Sequence edits to a minibinder against a Planctomycetes protein

The target is a carboxypeptidase regulatory-like domain-containing protein from Planctomycetes bacterium Pan216, possibly a single domain of it.

Target sequence: MKGLARRRVVGLLLLGLALPACGELMQPSTYPVSGTVTYNGDPLREGVITFHPDNGRAAYGRIKNGHIVDVTTFREGDGALPGHHRVVIEASTEDPNDPFNSFSMLPIEYASPGTSGLEAELTSARGNTLSFELTDREQ

Starting binder sequence: QMYFIIVLDFKDKNGYPMRASFARREDGTEVIYLSDDSPDPELLDPNDPRFQKLVEAYIKKVKEKQ

This is the structural model for those sequences.
Amino acid sequence: MKGLARRRVVGLLLLGLALPACGELMQPSTYPVSGTVTYNGDPLREGVITFHPDNGRAAYGRIKNGHIVDVTTFREGDGALPGHHRVVIEASTEDPNDPFNSFSMLPIEYASPGTSGLEAELTSARGNTLSFELTDREQ
Amino acid sequence: QMYFIIVLDFKDKNGYPMRASFARREDGTEVIYLSDDSPDPELLDPNDPRFQKLVEAYIKKVKEKQ
Repeated sequence: MKGLARRRVVGLLLLGLALPACGELMQPSTYPVSGTVTYNGDPLREGVITFHPDNGRAAYGRIKNGHIVDVTTFREGDGALPGHHRVVIEASTEDPNDPFNSFSMLPIEYASPGTSGLEAELTSARGNTLSFELTDREQ
Repeated sequence: QMYFIIVLDFKDKNGYPMRASFARREDGTEVIYLSDDSPDPELLDPNDPRFQKLVEAYIKKVKEKQ
């Protein structure tokens, strides 16, 4: 019976009778994710990584000096949902005046969950430490 | 063929993480994919009022890094 909408209304008829209090927001458990990314054997200096789960909210992170950091789903740094994920990795030049004028520093197939071929199985049983070794791909 | 090249990560007014992906189709059409919980992101074309706002948010964020 207890529920708490974002709008908390106590009805007059319910004087002293607790409105079903808004329960705390239900948020699925997430777990830390770390790891490394290389491109042709060299650490990927800078990039963006996204974890697309089979079910639930995607997690996003950053790649700095070959390391996956700041993986976030619901709150900064909280990690990702458990289970199977399709992974996307992007590293592009930036034009400060036009997001559509950029150049990918990786094979573009890595930038789509349907073509990246990158996957991760995330769990709570131990640390999620991943390794992605990206290469040039045939066209 | 369509692909995503640039992403903007941001938070909505409630602090919920969001991602906008800027893409160009083979015919040169510019689109934005607004992702949240699904592999099927919402597609925004230039006529969507959010399109230009997201472009401007990207520009602001990139210039703040300088």

No binding was measured; all structures and outcomes described here are computed predictions.

Round 1 applies F4->R + I6->Y + P17->W + F51->M to the starting binder, the first template. Binder F4 grazes target E90 and A111, I6 rests on target S102, P17 on target F74 and F51 on target F100. The P17 backbone also hydrogen-bonds to target R57. The variant probably binds much worse. No reliable pose emerges, so the loss cannot be traced to any one edit.

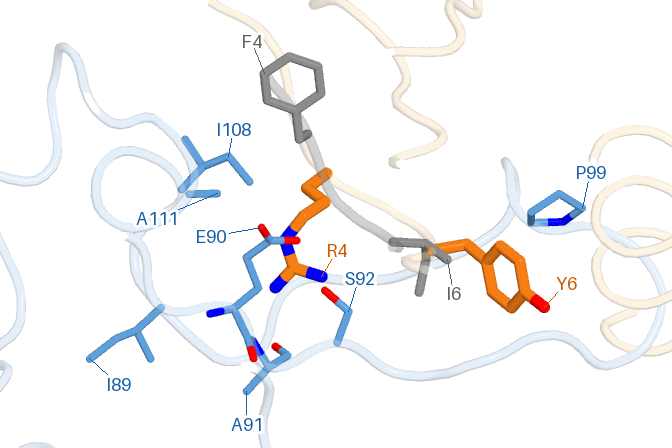
I6->Y and F4->R overlaid on the template pose, with old side chains gray, new ones orange and target residues, including E90, S92 and A111, blue. Only one of the repeated predictions is pictured each time, with dashes for its possible hydrogen bonds; the text goes by what most predictions agree on, which may be fewer bonds.

Round 2 tests F22->Y + F51->I + Y58->S + Q66->M. The three binder aromatics lie against target P99 or F100, Y58 also hydrogen-bonds to the target D95 backbone, and Q66 brushes target P96. Relative to the template, the edits make the predicted interaction far weaker. The binder cannot be placed with confidence, perhaps because this hydrophobic patch loses aromatic cover.

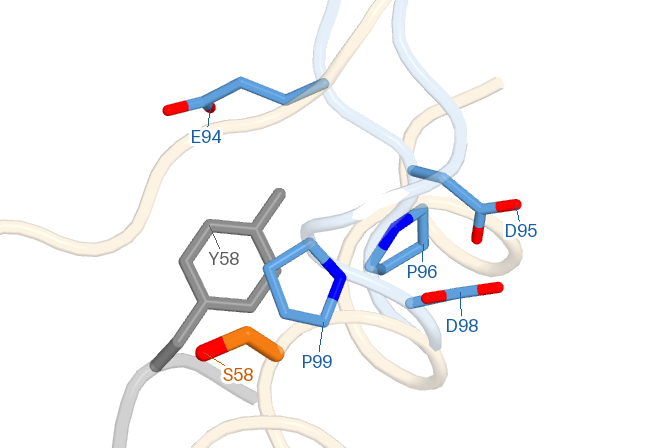
Y58->S overlaid on the template pose, near target D95 and P99.

Round 3 makes I5->V + K65->R. The binder I5 backbone hydrogen-bonds to target S92, and K65 forms a salt bridge with target E94. The computed effect on binding is a reduction. The pose is uncertain, and the contacts do not explain why such conservative edits cost anything.

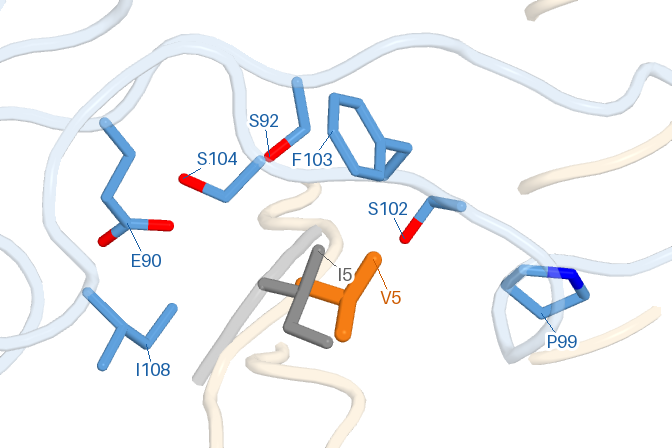
I5->V overlaid on the template pose, near target S92 and S102.

Round 4 introduces Y16->L + S35->I + D37->A. Binder Y16 packs against and hydrogen-bonds to target R57, which D37 grazes, while S35 has no stable partner. Predicted binding trails the template's by far. With no dependable pose, the cause remains open.

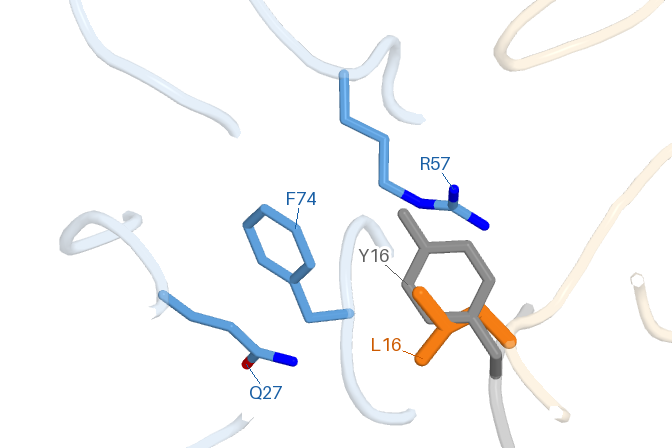
Y16->L beside target R57 and F74.

Round 5 combines D9->S + F22->K + E30->R + F51->E. Binder D9 makes no lasting contact, whereas the other three meet target F100. The modeled outcome for engagement is a large loss. No clear pose results; replacing two phenylalanines with charged residues plausibly leaves target F100 a poor surface to rest on.

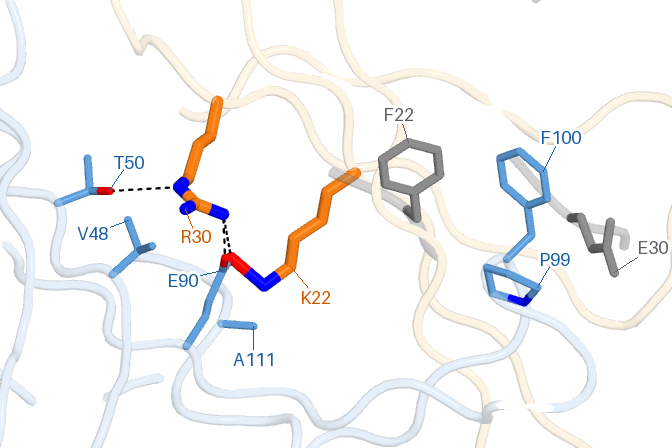
F22->K and E30->R near target P99 and F100.

Round 6 models K11->E + Y16->V + E30->G + Y58->G. Binder K11 skims target E76, Y16 engages target R57, E30 meets target F100, and Y58 contacts target D95 and P99. The set appears to impair predicted binding severely. The pose is unresolved, and the glycines may both remove packing and loosen a strand and the helix.

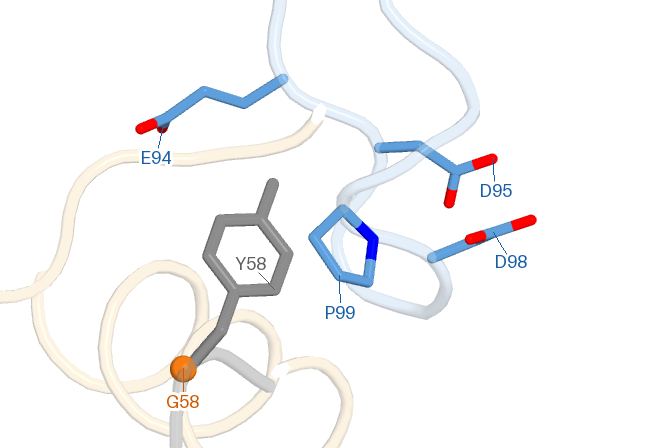
Y58->G overlaid on the template pose, near target D95 and P99.

Round 7 tests K11->D + Y16->W + M18->F + R19->F. Binder K11 and Y16 sit as before, M18 has no regular partner, and R19 hydrogen-bonds to target T50 and lies on target Y60. The variant probably binds far worse. No trustworthy pose is found, though phenylalanine cannot supply the arginine's side-chain hydrogen bond.

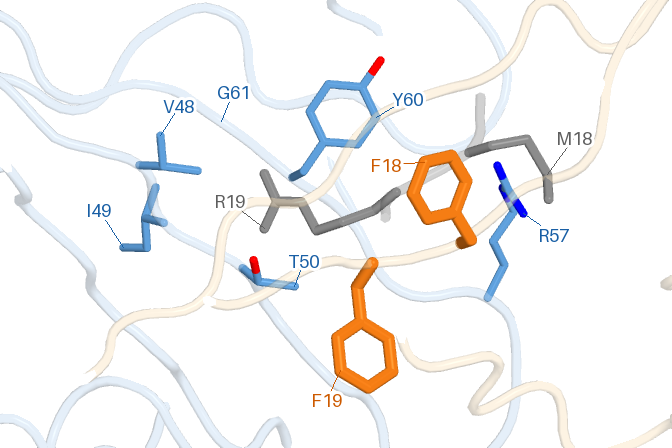
R19->F and M18->F overlaid on the template pose, near target T50 and Y60.

Round 8 makes Y16->D + E30->M + V55->T + I59->N. Binder Y16 and E30 meet target R57 and F100 respectively, while helix residues V55 and I59 cover target P99, P96 and N97. Relative to the template, the predicted interaction becomes much weaker. The placement is unreliable; a more polar helix face may suit these prolines poorly.

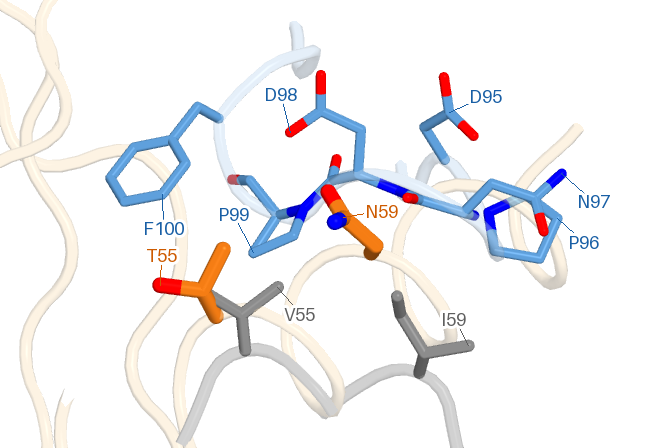
I59->N and V55->T overlaid on the template pose, near target P96, N97 and P99.

Round 9 introduces I6->G + E30->V + D36->G + V62->L. Binder I6 rests on target S102, E30 on target F100 and V62 on target P96, and D36 grazes target R57. The computed effect on binding is a large improvement, and the variant becomes the template.

The pose shifts. Binder G6 only brushes target S92 and E94, V30 packs on target F100, the G36 backbone hydrogen-bonds to target R57, and L62 spans target E94, P96 and P99. Binder F4 settles onto target E90, A91 and S92, while Y3, F22 and F51 lose target I108, P99 and F100, respectively. The glycines may let the binder reseat, and valine likely suits an aromatic neighbor better than glutamate does, but no edit is isolated.

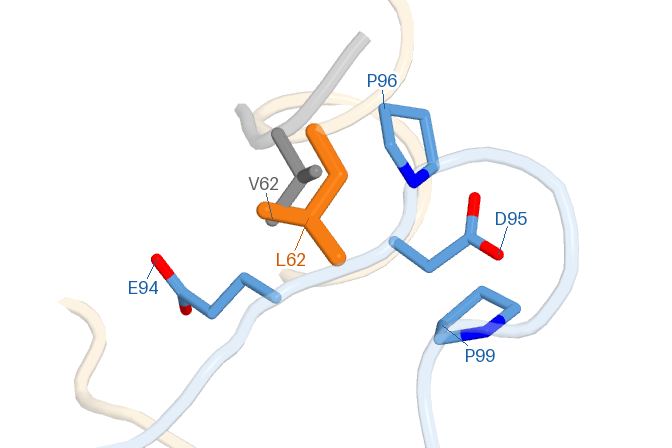
V62->L beside target E94, P96 and P99.

Round 10 tests R19->K + S35->Q + Y58->F + K63->M. Binder R19 now lies on target V48 and Y60 and hydrogen-bonds to the target backbone at I49 and G61. Y58 hydrogen-bonds to target E94 and packs on target F100, while S35 and K63 graze target H52 and P96. Predicted binding falls far behind the template's. No confident placement remains, possibly because lysine cannot reproduce the guanidinium's bonds and phenylalanine lacks the hydroxyl.

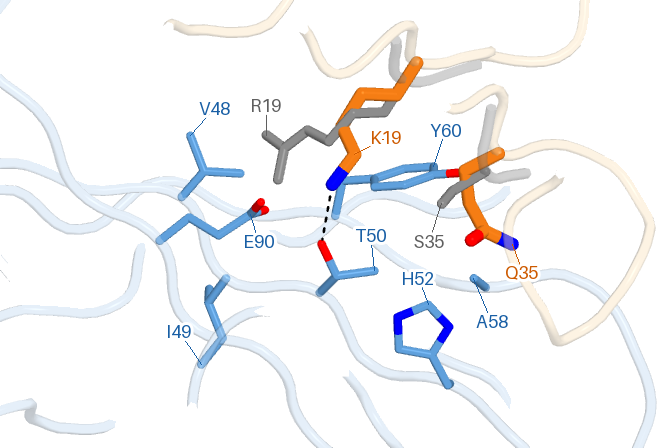
R19->K and S35->Q near target I49, H52 and Y60.

Round 11 combines F4->Y + D9->N + D40->N + K61->R. Binder F4 covers target V48 and E90 to S92, with a backbone bond to target S102. D9 and D40 form salt bridges with target R62 and R86, and K61 sits near the like charge of target R62. The modeled outcome is a large loss of engagement. Binder Y4 keeps only target E90 to S92, R61 skims target E94, and both asparagines lose their salt bridges, which is the likeliest cause.

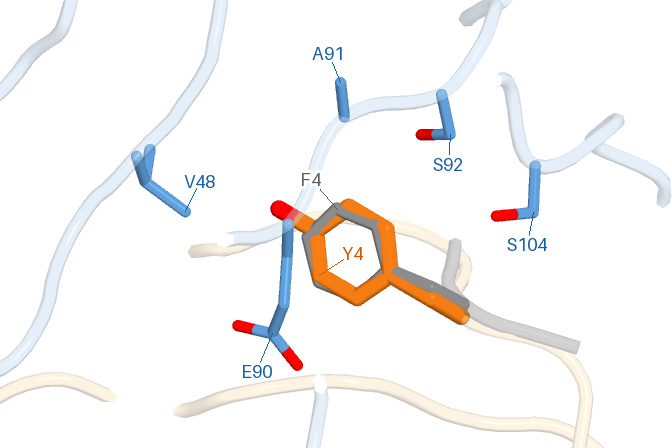
F4->Y beside target V48, E90 and S92.

Round 12 models Y16->L + L62->V. Binder Y16 lies on target R57 and F74, and L62 on target E94, P96 and P99. The pair appears to enhance predicted binding and is carried forward. Binder L16 retains target R57, V62 retains target E94 and P99, and Y58 gains target P99. The smaller valine may let the helix settle, though the contacts explain little. Neither tyrosine at 16 nor leucine at 62 seems essential in this pose.

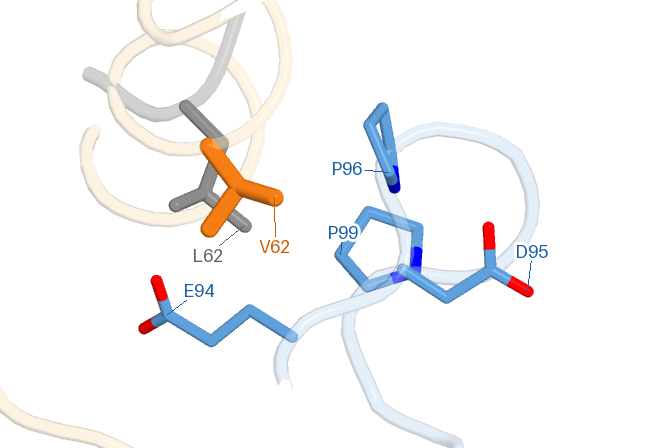
L62->V beside target E94, P96 and P99.

Round 13 makes D9->S + F10->W + K63->F. Binder D9 lies on target Y60 and pairs with target R62, while F10 and K63 brush target Y60 and P96. The variant probably binds much worse. None of the new residues holds a contact, and binder R19 loses target V48 and I49. As in round 11, removing the D9 charge is a plausible contributor.

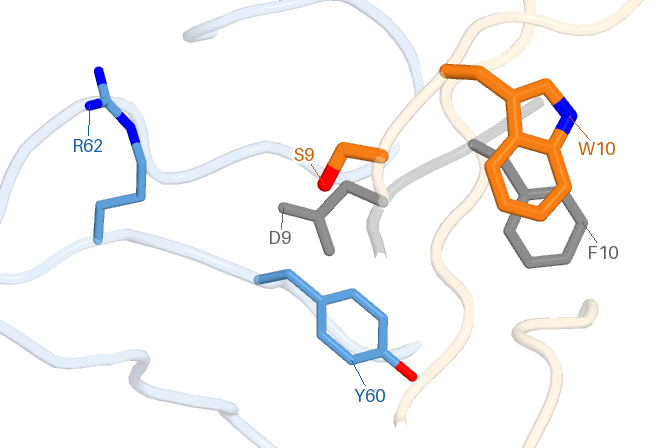
D9->S and F10->W near target Y60 and R62.

Round 14 tests Y3->K + S38->A + P39->I + I59->Q. Binder Y3 skims target I108, and S38 target G56 and A58. P39 nestles against target P53 to G56 with a backbone bond to target H52, and I59 covers target P99 and F100. Relative to the template, the predicted interaction is far weaker. The pose moves, binder K3 grazes target S102 and S104, and the other new residues lose contact. The proline's fit and the helix's nonpolar packing may both be missed.

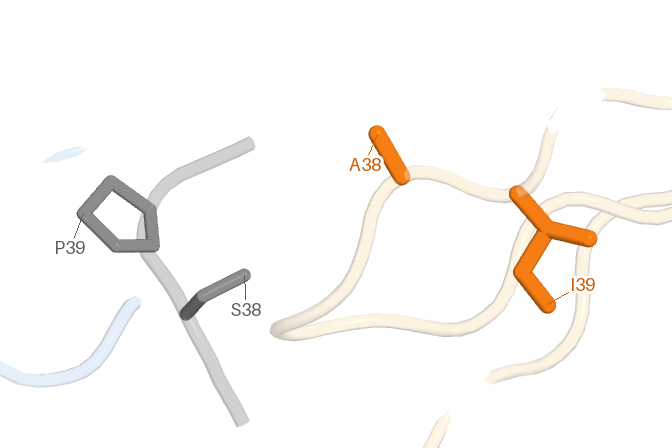
P39->I and S38->A, with the old binder overlaid on the new pose.

Round 15 introduces R19->F + F22->L + V55->E + I59->M. Binder R19 bonds to the target backbone at I49 and G61, and the other three surround target F100. The computed effect on binding is a reduction. Binder F19 still covers target V48 and Y60 but loses the hydrogen bonds, E55 and M59 keep target F100, and L22 scarcely reaches it. Lost bonds and thinner packing probably outweigh relief from binder R19's repulsion with target R62.

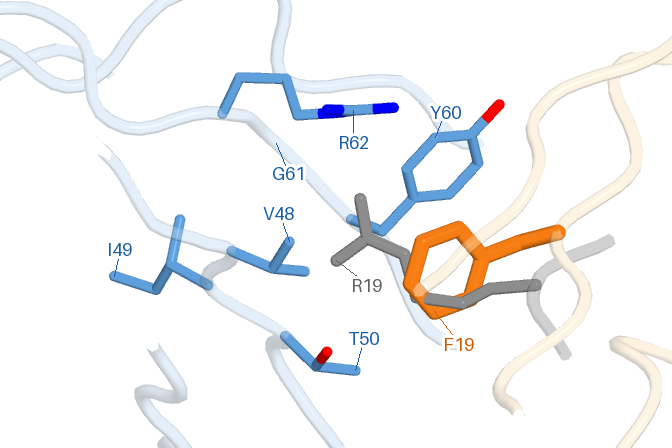
R19->F beside target V48, I49, Y60 and G61.

Round 16 combines M2->E + F4->Y + A23->K. Binder M2 brushes target I108, F4 covers target E90 to S92, and A23 has no steady partner. Predicted binding surpasses the template's, and the variant replaces it. Binder E2 and Y4 contact what their predecessors did, while Q1 and Y3 gain target I108. Binder K23 forms a salt bridge with target E90 and hydrogen-bonds to the target A111 backbone, making it the likeliest, though not isolated, source of the gain.

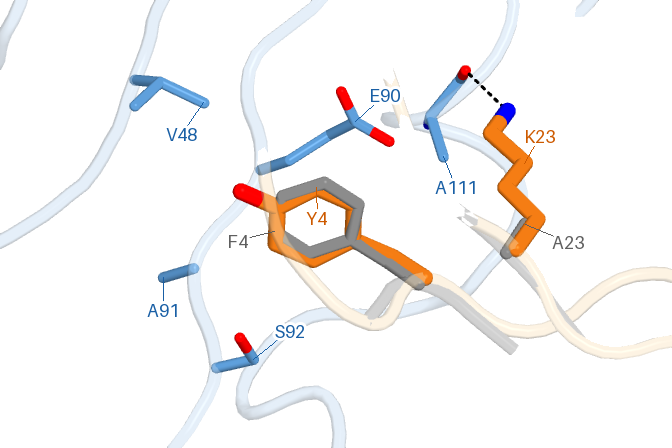
F4->Y and A23->K near target E90, S92 and A111.

Round 17 makes Y4->F + I5->V + K65->R. Binder Y4 covers target E90 to S92, I5 meets target F100 and makes backbone bonds to target S92 and S102, and K65 is unengaged. The modeled outcome is essentially no change, so the template stays. Binder F4 adds target V48 and R65 pairs with target E46 and E94, but V5 loses target S102 and R19 its bond to target T50. These changes may cancel.

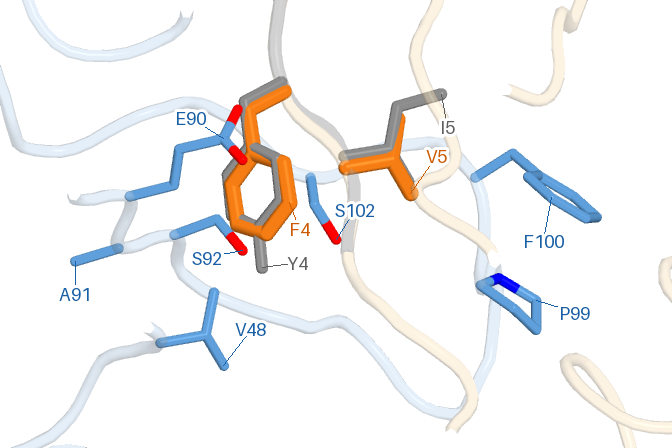
Y4->F and I5->V near target V48, S92 and S102.

Round 18 models D40->L + V55->K + K65->R. Binder D40 pairs with target R86, V55 rests on target F100, and K65 has no partner. The set appears to impair predicted binding. Binder R65 again pairs with target E46 and E94 and K55 keeps target F100, but L40 loses the salt bridge, while G36 and P41 release target A58 and P113. The loosened loop probably accounts for the decline.

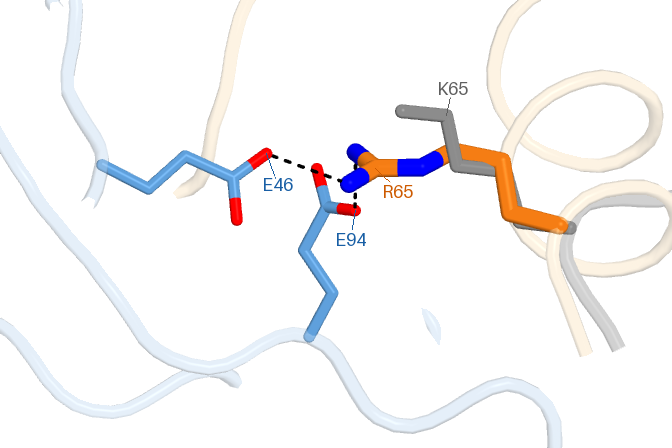
K65->R beside target E46 and E94.

Round 19 tests P41->S + Y58->H. Binder P41 packs against target H52 and P113, and Y58 covers target P99 and F100 while hydrogen-bonding to target E94. The variant probably binds far worse. Binder S41 loses contact, H58 keeps its packing but trades the target E94 bond for one to the target P99 backbone, and P17 slips off target Y60 and T73. Either edit could be responsible.

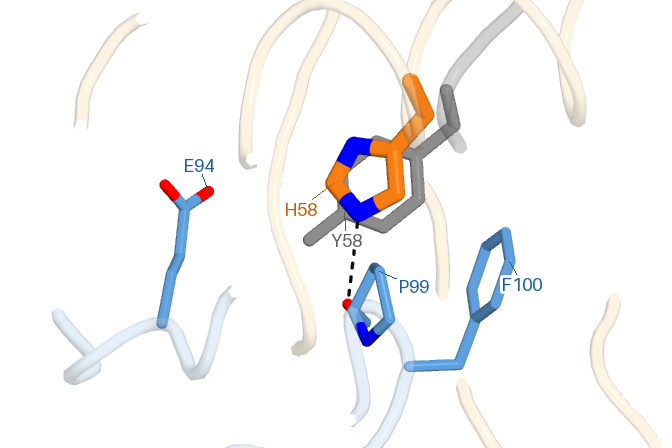
Y58->H beside target E94, P99 and F100.

The best design is that of round 16, carrying M2->E + F4->Y + I6->G + Y16->L + A23->K + E30->V + D36->G. Its interface is modeled with confidence, and it is predicted to bind far better than the start.

Final binder sequence: QEYYIGVLDFKDKNGLPMRASFKRREDGTVVIYLSGDSPDPELLDPNDPRFQKLVEAYIKKVKEKQ

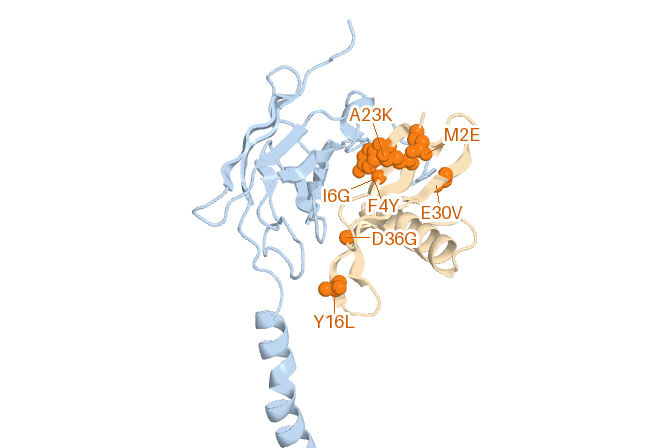
The final complex, with the target pale blue, the binder pale orange and side chains that differ from the start as orange spheres.

The predictions favor nonpolar and aromatic binder residues F22, V30, V55, Y58, I59 and V62 around target P99 and F100, with the Y58 hydroxyl available to target E94. They favor phenylalanine or tyrosine at binder position 4 over target E90 to S92, and R19 reaching the target backbone at I49 and G61. Complementary charges pair binder D9, D40 and K23 with target R62, R86 and E90, respectively. The preferred design also has glycines at 6 and 36, and prolines at 17, 39 and 41 fitted against the target. Although edits were only tested in groups, the predictions argue against neutralizing those aspartates, replacing R19, Y58 or the prolines, or making the face toward target F100 more polar.